# Recognizing a β-sheet surface on an exo-alpha-sialidase

The surface of a β-sheet poses an awkward chemical problem: a binder must cover exposed nonpolar groups while compensating the polar ones beside them for any water they lose. This site, on a Rhodospirillales exo-alpha-sialidase (possibly a single domain of it), combined two phenylalanines and a proline with histidine, asparagine, aspartate and arginine. The starting design was a helical minibinder of 94 residues.

Target sequence: MTIALVDGFFTEAGSSDQVSLKDRFNLSLHGNFTATVVLQRSFDRGVTWHAVEALTAPIQTTGDEPEAYVNYRLSCTSYTAGPVFYRLSQ

Starting binder: SEEDEEGGYEEKDLKAFENFLKVLAPSVNPKVDEESVDEVIEKVLDAVPLDELEAQLAANIAYIRELRAEGEELSSFMRMMLRFWRKVQKRKAS

Predicted starting complex, target first:
Amino acid sequence: MTIALVDGFFTEAGSSDQVSLKDRFNLSLHGNFTATVVLQRSFDRGVTWHAVEALTAPIQTTGDEPEAYVNYRLSCTSYTAGPVFYRLSQ
Amino acid sequence: SEEDEEGGYEEKDLKAFENFLKVLAPSVNPKVDEESVDEVIEKVLDAVPLDELEAQLAANIAYIRELRAEGEELSSFMRMMLRFWRKVQKRKAS
């Protein structure tokens, strides 16, 4: 069974694995953390990444990607305290 | 309890737990490996007020419990977090 899912946690600055997403997708950040996590997307299969939204608090939300062949990831660009639990899926 | 402790701890998760404890209790200078998890937790419990630890852990524990209730397999990081929570609660009760 194959699903589009990236989940994990940050306890330091770094980036999640990437995942290809199209149309409606889920984005979840959980935990008691002080950190900045940036939702990023790539149009060139992970070579270059562009910020979509910076997130600094727990959130349950969705996104919508109208273009095919777009990869997404979460990047923790600054980290003070965590963990930051994350999930990016469809 | 013992189900939470089955399986070993992954090295990346031991490091992640160490990073987490360093923020919570920097004065402890925690060094976490597979054999020292309990010892390091006890040092943190000695160094930080229990009410503060409980407040810091509560949201994390709530999320981990949701994942377990949904049937997801917990990472060794999450199992160490639950172990920490249990020790906080045990000390509060004594």

All structures and binding effects here, however believable, were computed rather than measured.

Initially, the binder's first helix lay against target F9, T11 and A81 to P83. Its third and fourth helices converged on target P83 and F85, and the loop between them reached target R87. Each variant was compared with the parent sequence, meaning the best design up to that point. Swap positions always refer to the binder.

## 1. Positions 19 and 77

The first variant combined N to T at position 19 with F to V at position 77. N19 had grazed target T11 and E12, while F77 covered target F9, T11, P83 and F85. Computed binding went down sharply, and the parent was kept. No reliable complex emerged, perhaps because valine was too short to span that patch, although neither swap was tested alone.

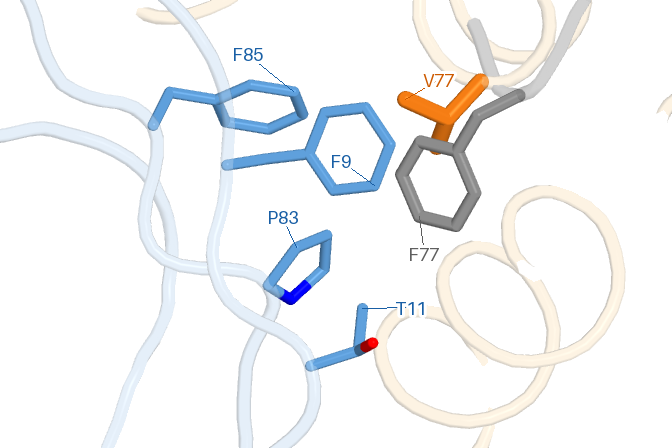
F to V at position 77, with the old side chain gray, the new one orange, and target F9, T11, P83 and F85 blue. Here and below, any dashes link polar atoms that lie close in one sampled model; the text counts only contacts that most of the models share.

## 2. Positions 63 and 75

Y to A at position 63 came with S to T at position 75. The tyrosine had rested on target H30 and F85, and the loop serine had brushed target F9. This was a far poorer predicted binder, with no dependable placement on the target. Loss of the aromatic ring seemed the likelier cause.

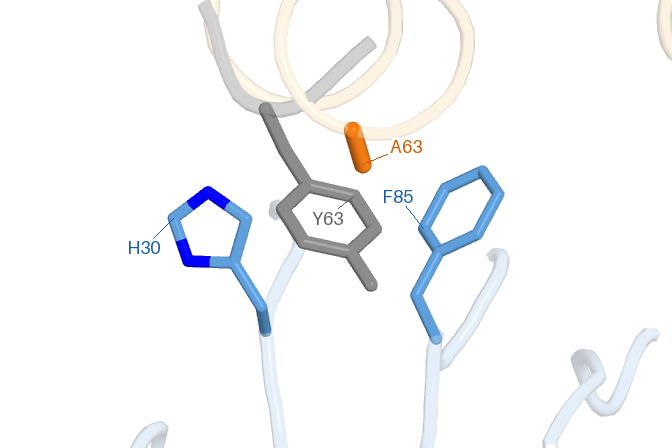
Y to A at position 63, beside target H30 and F85.

## 3. Positions 55 and 78

The swaps were A to H at position 55, which barely reached target N32, and M to I at position 78, which leaned on target F85. The variant underperformed in silico. H55 made no lasting contact and I78 still met F85, so the contacts offered no clear explanation.

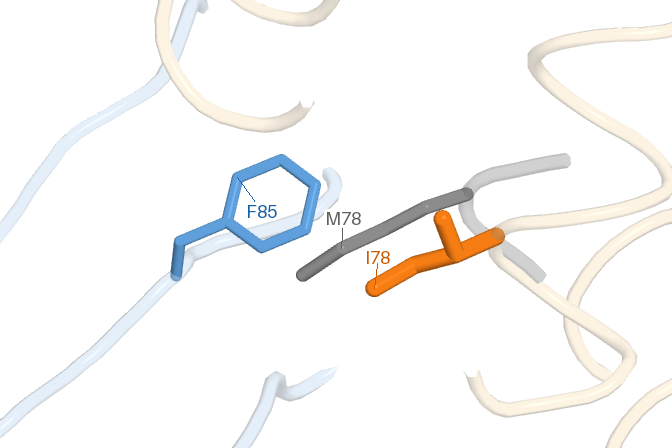
M to I at position 78, against target F85.

## 4. Positions 20 and 63

F to H at position 20 altered the ring over target G82 and P83, while Y to L at position 63 replaced the one against target H30 and F85. By the model, the variant was much less likely to bind, and its orientation was unresolved. Histidine's polarity or leucine's lack of a flat face could each have spoiled the packing.

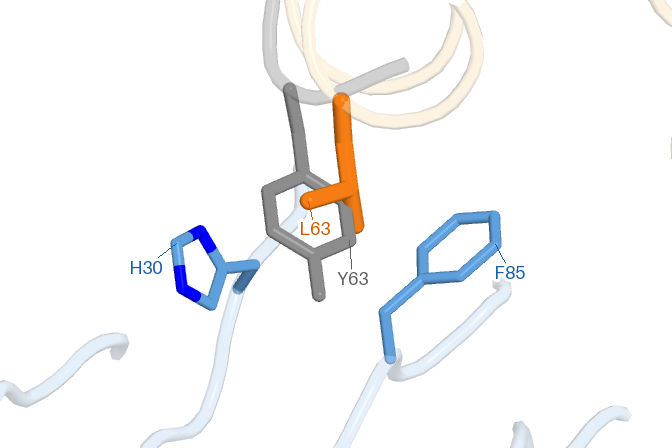
Y to L at position 63, near target H30 and F85.

## 5. Positions 16 and 72

A to E at position 16 accompanied E to L at position 72. A16 had sat against target F9 and T11; E72 had formed a salt bridge with target R87, close to the like-charged target D7. The pair was predicted to be tolerated, with no gain, and was not adopted. E16 preserved the packing, whereas L72 only skimmed R87. Relief of repulsion may have offset the lost bridge.

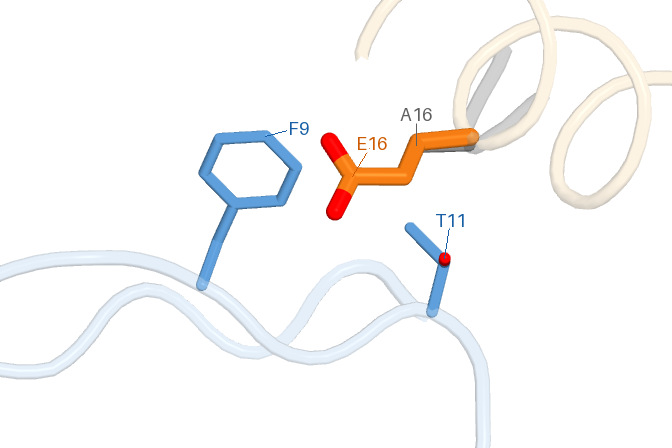
A to E at position 16, beside target F9 and T11.

## 6. Positions 16 and 72

Next came A to V at position 16, facing target F9 and T11, and E to Y at position 72, the partner of target R87. Computed binding went down steeply, leaving no trustworthy bound structure. Size at position 16 seemed an insufficient explanation, since glutamate had fitted. Valine's branching near the helix backbone, or the bulky tyrosine, might have interfered.

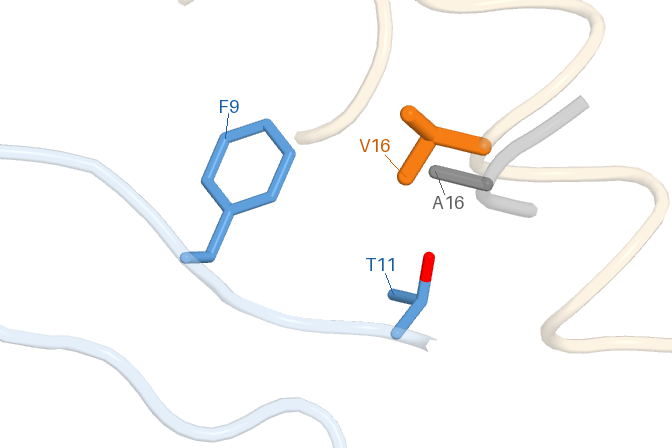
A to V at position 16, facing target F9 and T11.

## 7. Positions 16 and 63

This variant joined A to L at position 16 with Y to M at position 63, changing the residues against target F9 and T11 and target H30 and F85, respectively. The combination was predicted to be severely damaging, and the binder found no definite seat. Leucine may have been crowded, or methionine may have substituted poorly for a rigid ring.

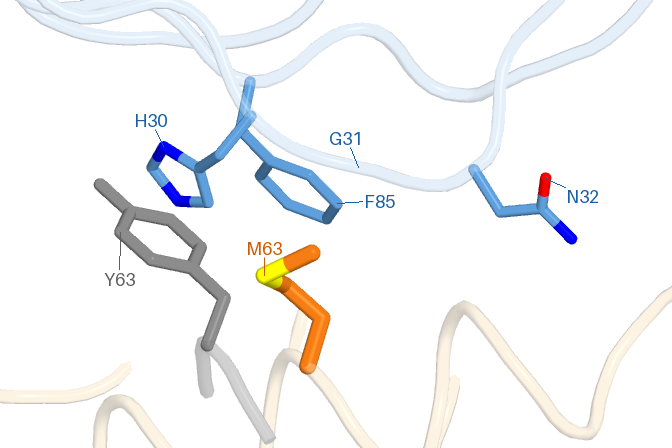
Y to M at position 63, with target H30, G31, N32 and F85.

## 8. Position 56

A single swap, Q to E at position 56, changed a third-helix residue that hydrogen-bonded to target N32. The result was a far better predicted binder and became the parent sequence. E56 bonded to N32 through both side chain and backbone, and binder N19 settled against target T11. A carboxylate accepts hydrogen bonds well from an amide, but the added contacts also suggested a subtle reseating of the binder.

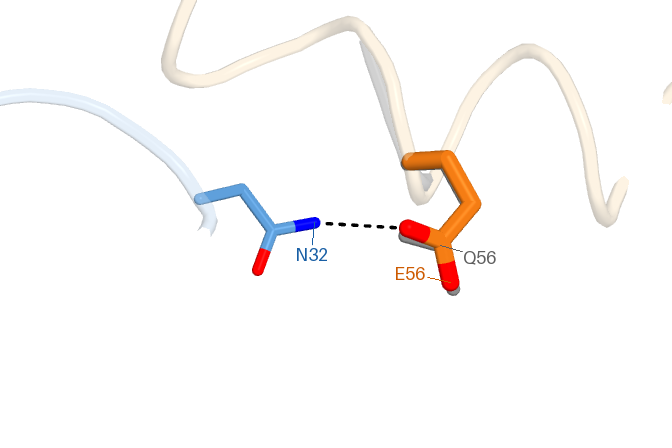
Q to E at position 56, beside target N32.

## 9. Positions 67 and 77

L to Y at position 67 was paired with F to M at position 77. L67 had grazed target R87, and F77 had spanned target F9, T11, P83 and F85. Computed binding stayed about level, and the parent remained. Y67 hydrogen-bonded to target D7, while M77 kept only F9 and P83. Binder D13 and M81 gained packing against target F9 and P83, respectively, but binder N19 lost its hold on T11. Gains and losses plausibly cancelled.

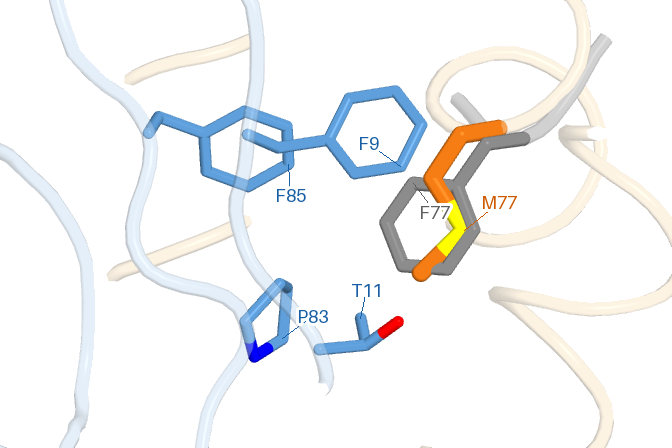
F to M at position 77, over target F9, T11, P83 and F85.

## 10. Positions 56 and 77

E to M at position 56 replaced a hydrogen-bonding partner of target N32, and F to V at position 77 replaced the ring on the patch around target F9 and P83. The variant underperformed heavily in silico and could not be placed reliably. Methionine's lack of a comparable polar group and valine's short reach may both have contributed.

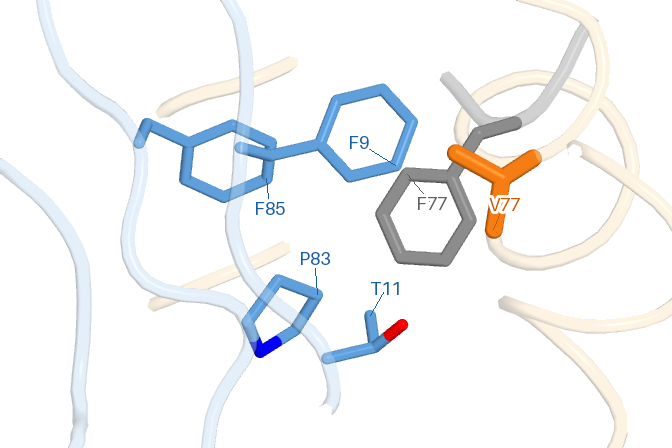
F to V at position 77, near target F9, T11, P83 and F85.

## 11. Positions 10 and 56

E to S at position 10 changed a loop residue with no stable target contact, while E to Q at position 56 restored the original partner of target N32. The variant was more likely to bind, by the model, and became the parent. S10 stayed off the target, and Q56 retained both side-chain and backbone hydrogen bonds, so these evidently needed no negative charge. Only S10 now distinguished the sequence from the start, implying an indirect benefit that its contacts did not explain.

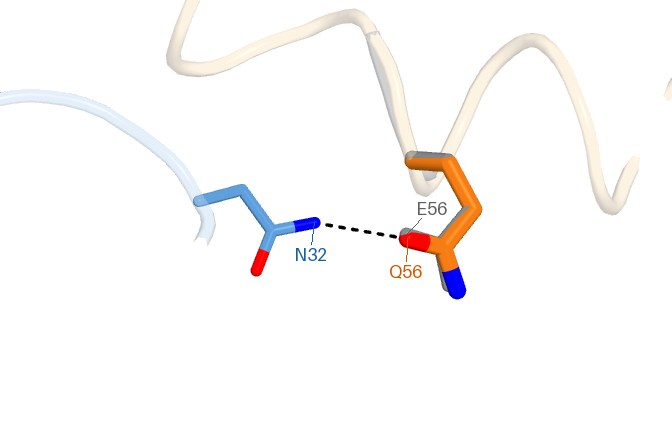
E to Q at position 56, next to target N32.

## 12. Positions 60, 63, 67 and 72

The swaps were N to I at position 60, Y to N at position 63, L to E at position 67 and E to D at position 72. N60 had bonded to the backbone of target N32 and lain against target P83 and F85. Y63 had covered target H30 and F85, and the other two had adjoined target R87. Computed binding went far down, with no credible complex. Losing the hydrogen bond and the ring together was a likely cause.

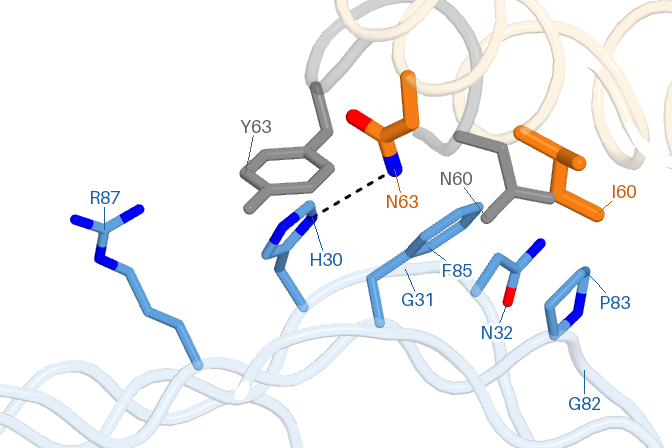
N to I at position 60 and Y to N at position 63, with target residues including H30, N32, P83 and F85.

## 13. Positions 23, 55, 58 and 66

V to P at position 23 came with A to N at position 55, A to K at position 58 and E to S at position 66. V23 had rested on target A81 and A55 had brushed target N32; the others had no persistent contact. This variant outperformed the parent in silico, and all four swaps were carried forward. P23 and N55 reproduced the old contacts while K58 and S66 added none, leaving the gain unexplained.

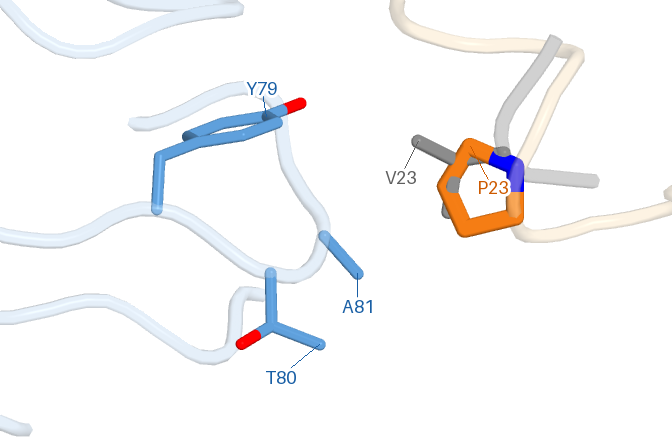
V to P at position 23, beside target Y79, T80 and A81.

## 14. Positions 13 and 63

D to N at position 13, on the fringe of target F9, accompanied Y to Q at position 63, against target H30 and F85. A much poorer predicted binder resulted. N13 still grazed F9, and Q63 kept both neighbors, even hydrogen-bonding to H30. However, binder A16, E72 and F77 lost their contacts with target F9, R87 and F85, respectively. The tyrosine may therefore have helped align the wider interface.

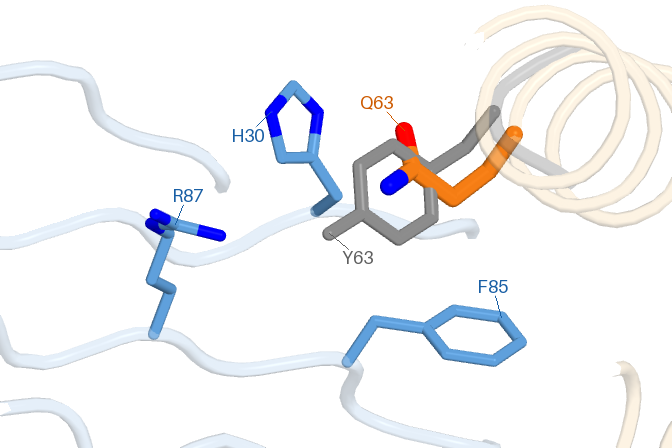
Y to Q at position 63, with target H30, F85 and R87.

## 15. Positions 37, 41, 69 and 72

V to I at position 37, I to L at position 41 and A to E at position 69 involved residues without stable target contacts. E to R at position 72 reversed the charge facing target D7 and R87. The set was predicted to be tolerated but did not displace the parent. R72 bridged to D7 while lying near R87, which paired with binder E70 instead. Binder A59 and M81 also met target G31 and P83, respectively. The target's adjacent opposite charges apparently accommodated either sign.

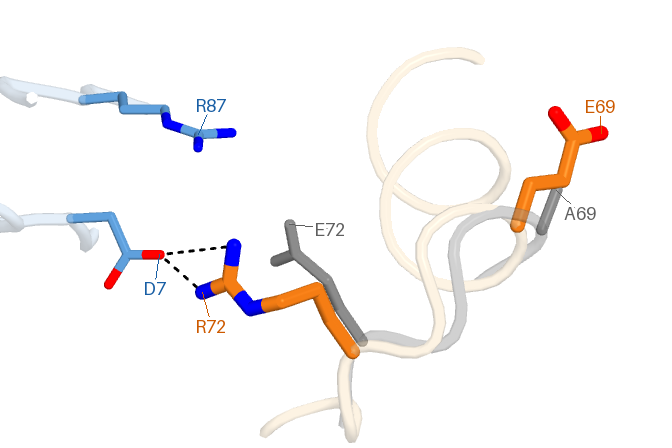
E to R at position 72 and A to E at position 69, with target D7 and R87.

## 16. Positions 60, 67, 75 and 77

This variant carried N to S at position 60, L to M at position 67, S to N at position 75 and F to Q at position 77. N60 had bonded to target N32 and shared target P83 and F85 with F77; S75 had skimmed target F9, and L67 had no firm contact. The model judged it far less likely to bind and gave no settled arrangement. A polar amide over the nonpolar patch, or serine's shorter reach, could have been responsible.

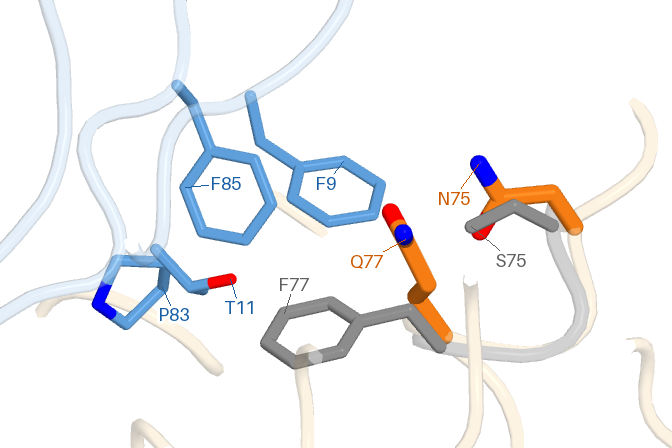
F to Q at position 77 and S to N at position 75, overlaid on the earlier design's pose, with target F9, T11, P83 and F85.

## 17. Positions 63 and 72

Y to W at position 63 enlarged the ring on target H30 and F85, and E to P at position 72 replaced the partner of target R87. Together they were predicted to be highly damaging. W63 kept both neighbors, but P72 made no lasting contact. Because the salt bridge had seemed dispensable in variant 5, tryptophan's shape or proline's constraint on the loop was the more plausible cause.

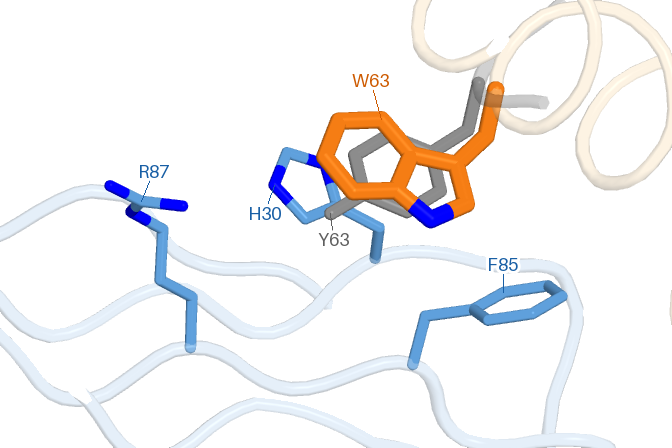
Y to W at position 63, near target H30, F85 and R87.

## 18. Positions 34 and 39

E to Q at position 34 and E to A at position 39 neutralized a loop residue and a second-helix residue, neither in steady contact with the target. Computed binding was essentially unchanged, and the parent stood. The new residues also stayed clear, which probably explained the indifference.

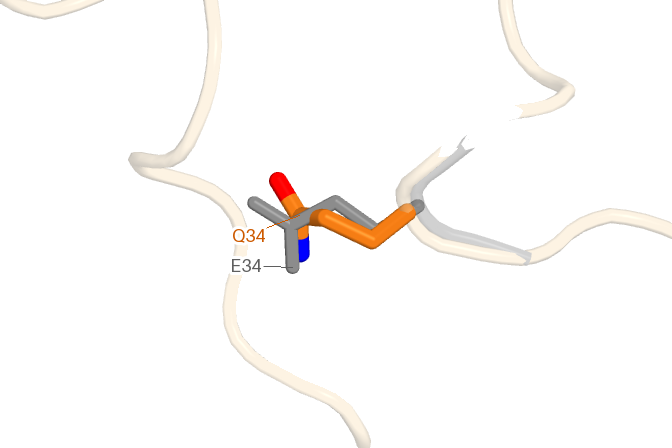
E to Q at position 34, with no target residue near enough to be drawn.

## What the predictions favored

The best design was variant 13, a far better predicted binder than the start. It carried S10, P23, N55, K58 and S66.

Final binder: SEEDEEGGYSEKDLKAFENFLKPLAPSVNPKVDEESVDEVIEKVLDAVPLDELENQLKANIAYIRSLRAEGEELSSFMRMMLRFWRKVQKRKAS

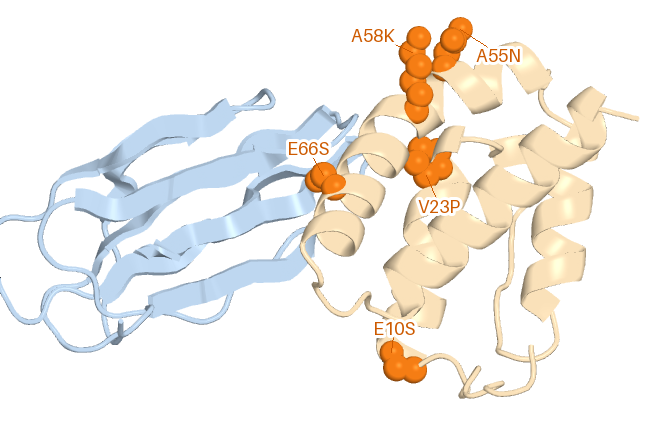
The final complex, with the target pale blue, the binder pale orange and side chains that differ from the start as orange spheres.

The predictions favored broad nonpolar cover of target F9, P83 and F85, supplied by binder A16, F20, Y63, I64, F77 and M78, with N19 and P23 resting on target T11 and A81. Tyrosine appeared especially important at position 63: every variant lacking it was a far poorer predicted binder, although each carried other swaps. Position 77 suited a large nonpolar side chain, either phenylalanine or, in one combination, methionine. Position 16 accepted alanine or glutamate.

Among the polar contacts, the model favored hydrogen bonds to target N32 from asparagine at position 60 and glutamine or glutamate at position 56, while the charge at position 72 was negotiable. On the evidence of combined swaps, the changes to avoid were replacing binder F20, N60 or Y63, putting a short or polar residue at position 77, valine or leucine at position 16, and possibly proline or tyrosine at position 72.